Designing an antibody against a YdaS family helix-turn-helix protein

The target is a YdaS family helix-turn-helix protein from Terasakiella, possibly a single domain of it. The binder is an antibody Fv with a heavy chain (HC) and a light chain (LC), each numbered sequentially. All structures and binding outcomes here are computational predictions, not experimental measurements.

Target sequence: MNDHLKEQAQQALKKALEPRGMKAAVSRAVGITIAAVSKWPVCPDEHVATVENVTGVSRQVLRPDLAEIFGKPPSAAE

Starting design: VH: QVQLQQSGAELVRAGSSVKMSCKASGYTFTNYLMNWVKQRPGQGLEWIGYINPDNGVTSYNEKFKGKTTLTVDRSSSTAYMQLRSLTSEDAAVYFCAREALGIALILGGPMDSWGQGTTLTVSS VL: DIQMTQTTSSLSASLGDRVTISCRASQDVDVDLNWYQQKPDGTVKLLIYYEDRLASGVPSRFSGSGSGTDYSLTISNLEHEDIATYFCQQEYGISATFGGGTKLEIK

Predicted structure:
């Protein structure tokens, strides 16, 4: 993920969690502590659908880096 | 309108299991957590746990781990609670209650809709 | 788990009175504190959420206050319909524990 996309993802998550009670709602929806949610640098891959549903912020906004690599196969060298 | 319709009263033998249901209507089932609450006669409300119908995540009150299993059927918008190894201590009324999260919370608050309760009686 | 304590299990009051029901959490719940009413017929409804916000359709004679670990529900101008048991509840984190309840009777 390039630094620009990483900053976008970080800011998108920060904005998504800003409303009162939103961190608690995400915490309960994914089954982890508020402290753990607060430490996320970006929305984790495995939780993007849930965070989208709870916050109303689309997955393409939460993780613009993943939208860019959709449809690409993993590298053959790996 | 939002409704949570719970299954009918149960009379079950000690040592066996029971599965009760909570059918949701009038809202998007996967946008709300489903909580279960126990109330023994003359006692207060005791939180059992919740399930997130969207992803299957559960959280249980420690007292109910091993006693209780929460599941959902998304196609019928129905939540289920199974209680195993029944004893007289399990005789109670059991409520389901949806919990608003995130943007839905703005409209109604947390456990804003409750089922009518299911009475469980346990026979020897 | 966060424990919720309502030390007063029952109250008697007269019509028109003002009563306050207390609730204490075992740790700071950051105003993630709700109040529920259970009528004698067993039906439960939400009254207050986020410490002081009235749920839809709840009369303004109900109010909530508090912070940290100490919270209160106040009912002004008591009416017959207020005969009920009142429960506090926290939803901080992944649990949703209730207080033991306070039964309100009108004498």
């Amino acid at each position: 993920m390039n630094d620009h996309l990483k900053e976008q993802a970080q800011q998108a998550l920060k904005k998504a969690l800003e409303p009162r009670g939103m961190k608690a709602a995400v915490s309960r929806a994914v089954g982890i502590t508020i402290a753990a949610v607060s430490k996320w640098p970006v929305c984790p891959d495995e939780h993007v659908a849930t965070v989208e549903n709870v916050t109303g912020v689309s997955r393409q906004v939460l993780r613009p880096d993943l939208a860019e690599i959709f449809g690409k196969p993993p590298s053959a060298a790996e | 309108q939002v409704q949570l319709q719970q299954s009918g009263a149960e009379l079950v033998r000690a040592g066996s299991s029971v599965k009760m249901s909570c059918k949701a209507s009038g809202y998007t089932f996967t946008n709300y957590l489903m909580n279960w609450v126990k109330q023994r006669p003359g006692q207060g409300l005791e939180w059992i746990g919740y399930i997130n119908p969207d992803n299957g995540v559960t959280s249980y009150n420690e007292k109910f781990k091993g006693k209780t299993t929460l599941t959902v059927d998304r196609s019928s918008s129905t939540a289920y609670m199974q209680l195993r190894s029944l004893t007289s201590e399990d005789a109670a009324v059991y409520f389901c209650a949806r919990e608003a999260l995130g943007i839905a919370l703005i409209l109604g608050g947390p456990m804003d809709s409750w089922g009518q309760g299911t009475t469980l009686t346990v026979s020897s | 788990d966060i424990q919720m304590t309502q030390t007063t299990s029952s109250l008697s009051a007269s019509l028109g009175d003002r009563v306050t029901i207390s609730c204490r959490a075992s740790q700071d719940v950051d105003v993630d504190l709700n109040w529920y009413q259970q009528k004698p017929d067993g039906t439960v409804k939400l009254l207050i959420y986020y410490e002081d916000r009235l749920a839809s359709g709840v009369p303004s004679r109900f109010s909530g206050s508090g912070s940290g670990t100490d919270y209160s529900l106040t009912i002004s101008n008591l009416e017959h319909e207020d005969i009920a048991t009142y429960f506090c509840q926290q939803e901080y984190g992944i649990s949703a524990t209730f207080g033991g309840g306070t039964k309100l009777e009108i004498k």

The starting design sits over a largely helical patch of the target. HC Leu33, Tyr50 and Glu99 lie against target Arg28, with Glu99 forming a salt bridge, while the backbones of LC Gly93 and Ser95 hydrogen-bond to the same arginine. HC Asn52 and Asn55 bond to the backbone of target Ala29, and HC CDR3 reaches across to target Val54. The LC also meets target Arg20, Ile32 and Ile34. This design is the current lead as substitutions begin.

1. HC p.Leu33Val is predicted to impair binding severely. Leu33, in CDR1, rests against target Arg28, and with valine the model cannot place the antibody reliably. Valine is shorter and branches next to the backbone, so the fit may depend on leucine's particular shape.

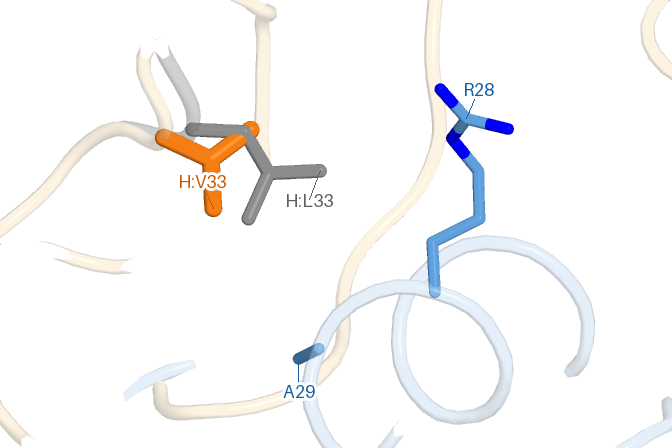
HC p.Leu33Val overlaid on the earlier pose near target Arg28 and Ala29, with the old side chain gray, the new one orange and target residues blue. Throughout, dashed lines are the polar contacts of just the one model drawn; the text follows the consensus of the predictions, so the two can differ.

2. For HC p.Tyr50Leu/p.Asn55Phe with LC p.Glu91Asp/p.Ala96Glu, predicted affinity is far lower than the current lead's. HC Tyr50 and Asn55 hydrogen-bond to the backbone of target Arg28 and Ala29, respectively, which neither replacement side chain can do. The original LC residues only graze the target. No dependable pose emerges, and the blame cannot be assigned to one substitution.

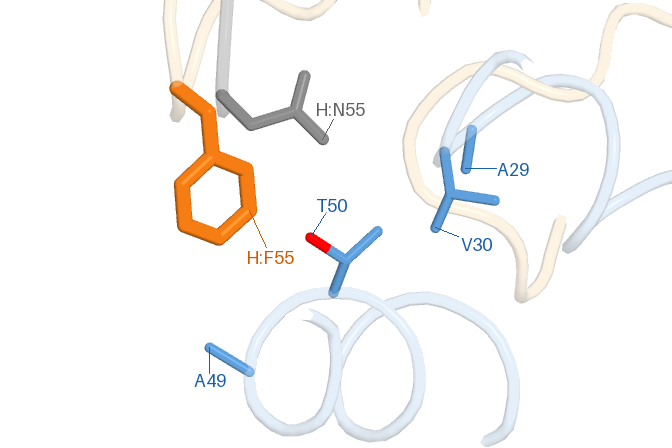
HC p.Asn55Phe overlaid on the earlier pose beside target Ala29, Val30, Ala49 and Thr50.

3. HC p.Asn52Ile is expected to leave the antibody binding much less tightly. The amide of this CDR2 asparagine bonds to the backbone of target Ala29. Isoleucine is similar in size but has no polar group to offer, which may be why the variant finds no convincing pose.

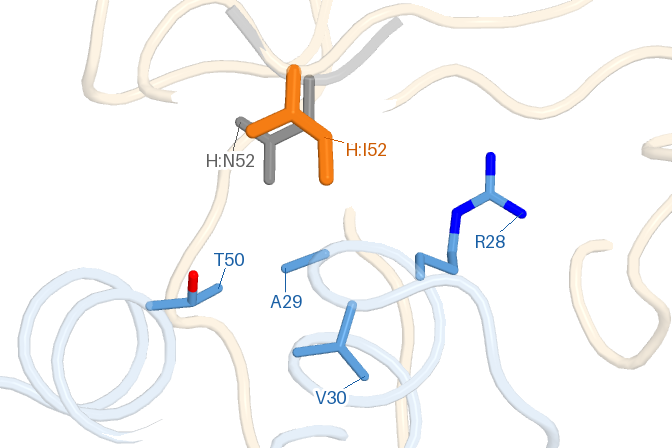
HC p.Asn52Ile overlaid on the earlier pose near target Arg28, Ala29, Val30 and Thr50.

4. For HC p.Asp54Ser, the computed verdict is strongly unfavorable. Asp54 only brushes target Asn53, yet with serine the placement becomes uncertain. The contacts do not explain this, although the aspartate might help shape CDR2 or supply useful negative charge.

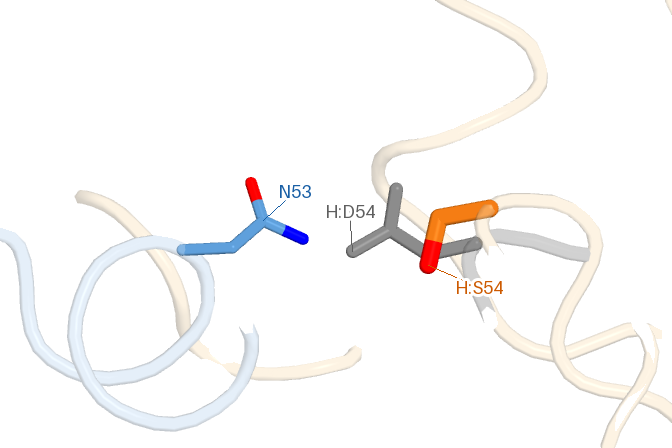
HC p.Asp54Ser overlaid on the earlier pose next to target Asn53.

5. HC p.Gly102His is predicted to weaken binding sharply. Gly102, in CDR3, skims target Met22, Ala25 and Val54, and the variant has no reliable pose. There may be little room for a side chain here, or the loop may need glycine's backbone freedom.

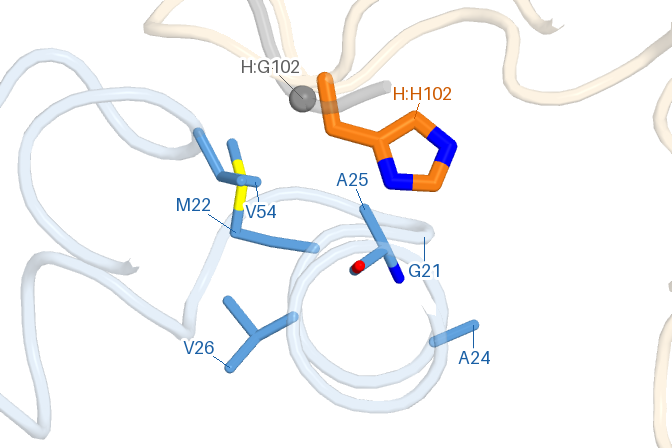
HC p.Gly102His overlaid on the earlier pose among target Gly21, Met22, Ala24, Ala25, Val26 and Val54.

6. With LC p.Ser95Asp, predicted affinity is higher. Ser95, in CDR3, bonds to target Arg28 through its backbone, whereas the aspartate makes only slight contact and the backbone of neighboring LC Ile94 now bonds to the arginine. Negative charge near Arg28 could help, but no salt bridge from Asp95 appears, so the cause is unclear. This variant becomes the current lead.

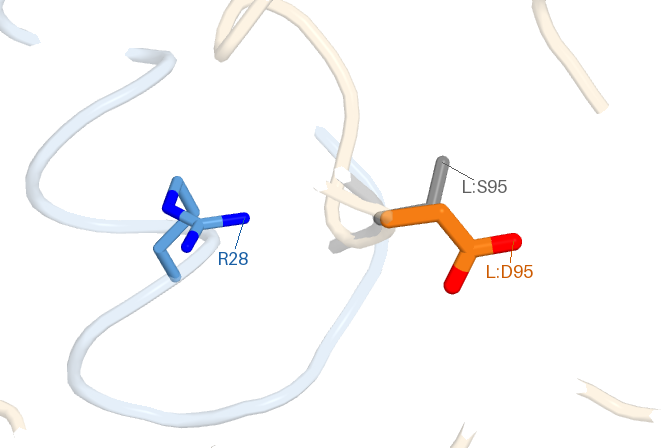
LC p.Ser95Asp beside target Arg28.

7. HC p.Ile103Phe is expected to leave the antibody binding less tightly. Both side chains lie against target Thr55 and Gly56, but the variant loses the backbone-to-backbone hydrogen bond with target Val54. The larger ring may push CDR3 out of position. A new salt bridge between LC Glu51 and target Arg20 apparently does not compensate, and the current lead stays.

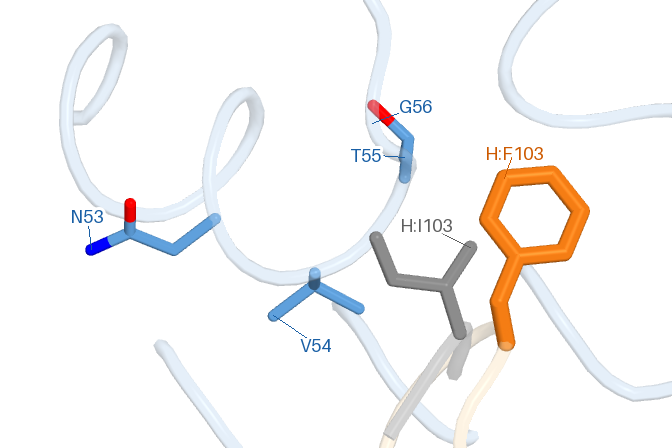
HC p.Ile103Phe near target Asn53, Val54, Thr55 and Gly56.

8. HC p.Leu33Phe receives a strongly unfavorable binding prediction. In the current lead Leu33 touches target Arg28 only lightly, yet phenylalanine leaves the model without a trustworthy pose. Since both a smaller and a larger hydrophobic residue fare badly, shape seems to matter more than hydrophobicity alone.

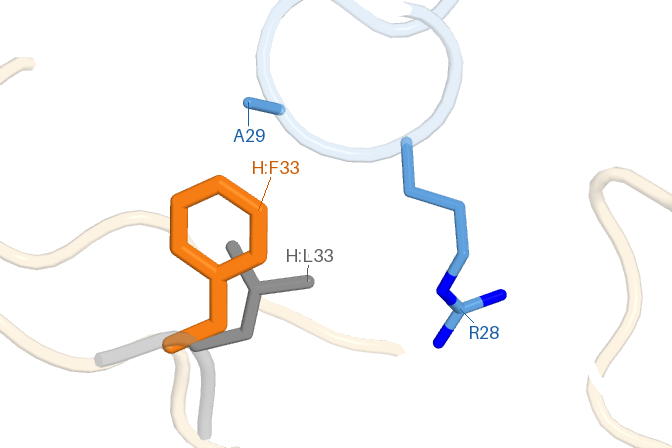
HC p.Leu33Phe overlaid on the earlier pose near target Arg28 and Ala29.

9. HC p.Leu101Ile with LC p.Glu91Ser/p.Ile94Leu/p.Asp95Ser is predicted to improve binding. HC Ile101 sits more loosely on target Ala25 and Ala29 than leucine does, and LC Ser91, like the glutamate, grazes target Ala24 and Arg28. LC Leu94 keeps the packing on target Gly31 and Ile32, while the backbone bond to Arg28 passes from position 94 back to the restored Ser95. LC Glu51 also gains a salt bridge with target Arg20. No single substitution can take the credit. All are carried into the current lead, which undoes variant 6.

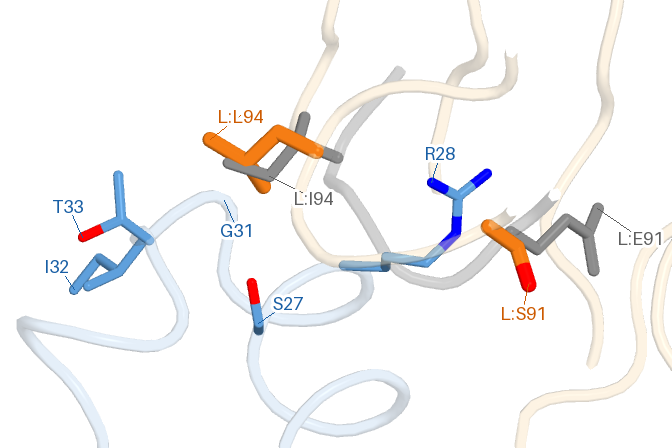
LC p.Glu91Ser/p.Ile94Leu near target Ser27, Arg28, Gly31, Ile32 and Thr33.

10. For HC p.Leu33Ile/p.Val57Phe/p.Glu99Asp with LC p.Tyr50Arg, modelled affinity is much lower. No pose is well supported, so the causes are conjecture. HC Leu33 and Glu99 both lie against target Arg28, and the shorter aspartate may not reach far enough for the salt bridge. Phenylalanine adds bulk where HC Val57 meets target Val30. LC Tyr50 bonds through its backbone to target Arg20, so an arginine there could bring like charges together.

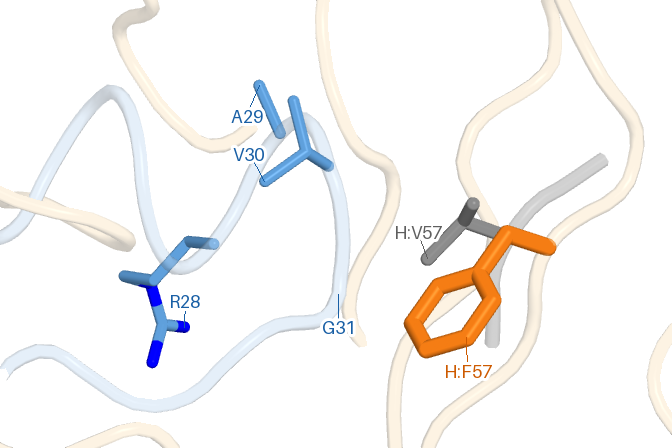
HC p.Val57Phe overlaid on the earlier pose beside target Arg28, Ala29, Val30 and Gly31.

11. HC p.Ile101Pro/p.Gly102Leu with LC p.Asp32Pro/p.Ala96Trp is expected to leave the antibody binding far less tightly. The original residues make only glancing contacts: the HC pair around target Val54, LC Asp32 at target Gly21 and Ala24, and LC Ala96 at target Arg28. The variant cannot be placed with confidence. Prolines restrict the backbone and the other replacements add bulk, so distorted loops are a plausible cause.

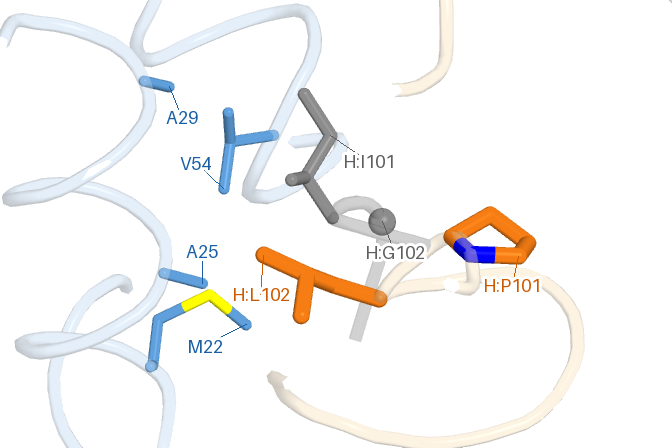
HC p.Ile101Pro/p.Gly102Leu near target Met22, Ala25, Ala29 and Val54.

12. For HC p.Asn31Leu/p.Tyr50Leu/p.Val57Arg/p.Ile101Met, the prediction is strongly unfavorable. Leu50 still lies against target Arg28 but lacks tyrosine's hydrogen bond to its backbone, and the LC Ser95 bond to Arg28 also disappears. Arg57 merely brushes target Val30 and His47, giving up valine's packing, and Leu31 loses a faint contact with target Asn53. In return, Met101 settles on target Val54, HC Leu33 meets target Ala29, and HC Asn35 bonds to Arg28. The losses seem to outweigh these gains, though no substitution is isolated.

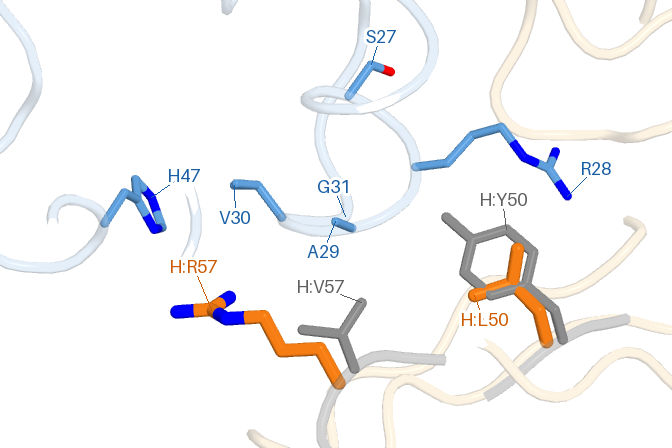
HC p.Tyr50Leu/p.Val57Arg near target Ser27, Arg28, Ala29, Val30, Gly31 and His47.

13. HC p.Tyr50Trp with LC p.Asp52Glu/p.Tyr92Val/p.Leu94Phe is predicted to impair binding greatly. Tryptophan lacks the hydroxyl that HC Tyr50 can offer the backbone of target Arg28, and glutamate lengthens the LC side chain paired with target Arg20. Valine offers target Ile34 less surface than LC Tyr92, while phenylalanine could crowd target Gly31 and Ile32. With no credible pose, any of these might be responsible.

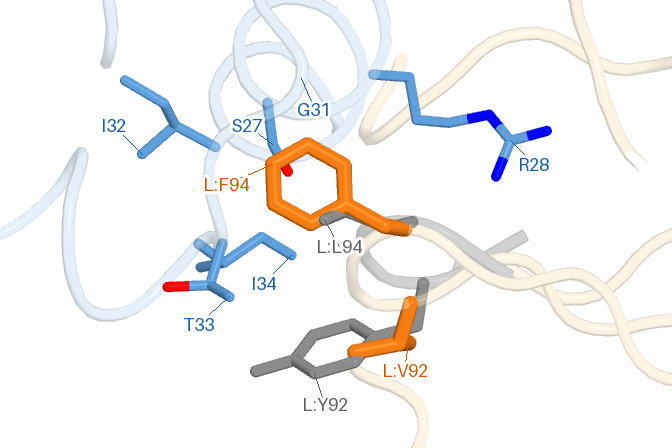
LC p.Tyr92Val/p.Leu94Phe overlaid on the earlier pose along target Ser27, Arg28 and Gly31 through Ile34.

14. With LC p.Glu51Ala, computed affinity is higher. Glu51, in CDR2, forms a salt bridge with target Arg20, whereas alanine makes no lasting contact. Arg20 now pairs with LC Asp30 in CDR1, leaving its bonds to LC Tyr50 and Asp52 and its position near the positively charged LC Arg53. Escaping that repulsion may be worth more than the bonds given up. This variant becomes the current lead.

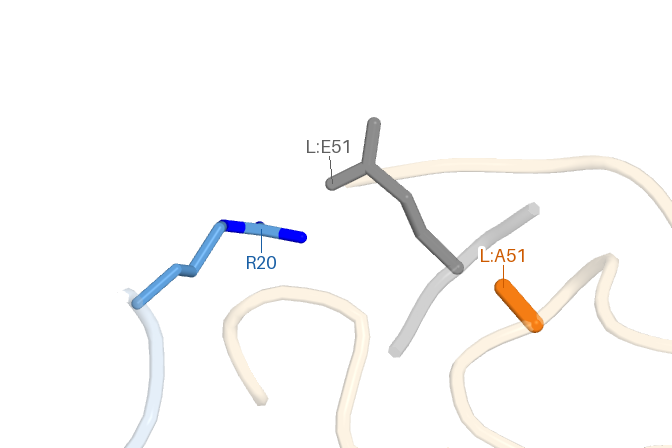
LC p.Glu51Ala and target Arg20.

15. HC p.Asn55Ser with LC p.Leu94Met/p.Ser95Asn/p.Ala96Thr is expected to leave the antibody binding much less tightly. HC Asn55 bonds to target Thr50 and the backbone of target Ala29, a span that serine may be too short to cover. The LC substitutions alter the stretch of CDR3 that contacts target Arg28, Gly31 and Ile32. The pose becomes unreliable, the individual effects cannot be separated, and the current lead stays.

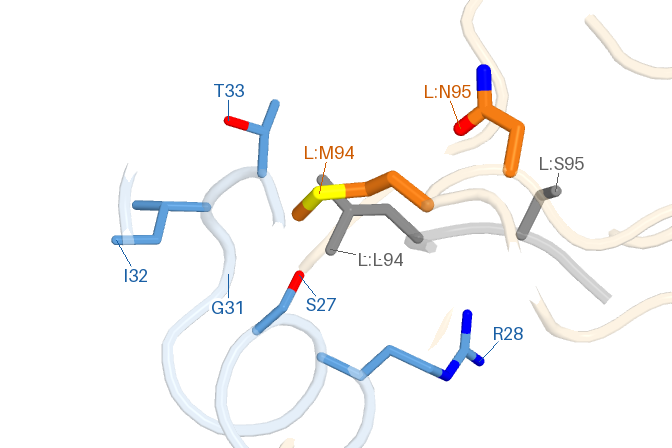
LC p.Leu94Met/p.Ser95Asn near target Ser27, Arg28, Gly31, Ile32 and Thr33.

The best design overall is variant 14, which differs from the start by HC p.Leu101Ile and LC p.Glu51Ala/p.Glu91Ser/p.Ile94Leu. It is predicted to bind far better than the starting design, and its modelled interface is moderately confident.

Final design: VH: QVQLQQSGAELVRAGSSVKMSCKASGYTFTNYLMNWVKQRPGQGLEWIGYINPDNGVTSYNEKFKGKTTLTVDRSSSTAYMQLRSLTSEDAAVYFCAREAIGIALILGGPMDSWGQGTTLTVSS VL: DIQMTQTTSSLSASLGDRVTISCRASQDVDVDLNWYQQKPDGTVKLLIYYADRLASGVPSRFSGSGSGTDYSLTISNLEHEDIATYFCQQSYGLSATFGGGTKLEIK

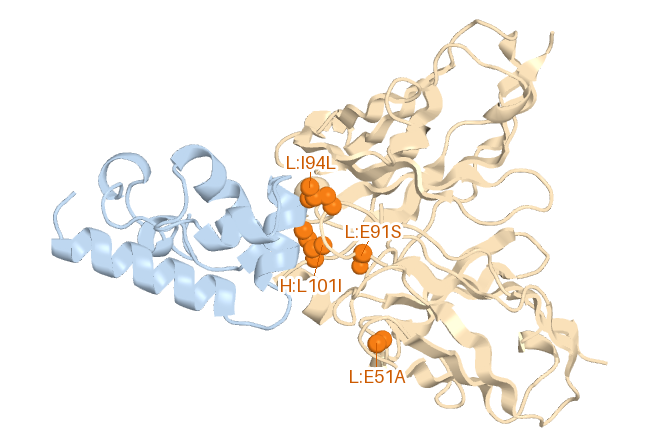
The whole final complex, with the target pale blue, the antibody pale orange and side chains that differ from the start as orange spheres.

The predictions favor an interface built around target Arg28, with a salt bridge from HC Glu99 and hydrogen bonds from the backbones of LC Ser91, Gly93 and Ser95. They favor polar groups that reach the target backbone at Arg28 and Ala29, supplied by HC Tyr50, Asn52 and Asn55. Medium aliphatic side chains suit the surrounding surface: HC Val57 on target Val30, HC Ile101 on target Ala25 and Ala29, HC Ile103 on target Thr55, and LC Leu94 on target Gly31 and Ile32. The aromatic LC Tyr92 covers target Ile34. Target Arg20 seems best served by an acidic partner at LC Asp30, away from LC Arg53, with alanine at LC position 51.

The predictions argue against resizing HC Leu33, making HC Asn52 hydrophobic, trading HC Asp54 for serine, or adding bulk at HC Gly102 and Ile103. The evidence for HC Tyr50, Asn55, Val57 and Glu99 and for LC Tyr92 is less direct, because they change only alongside other residues, but every variant that alters them is predicted to bind far worse.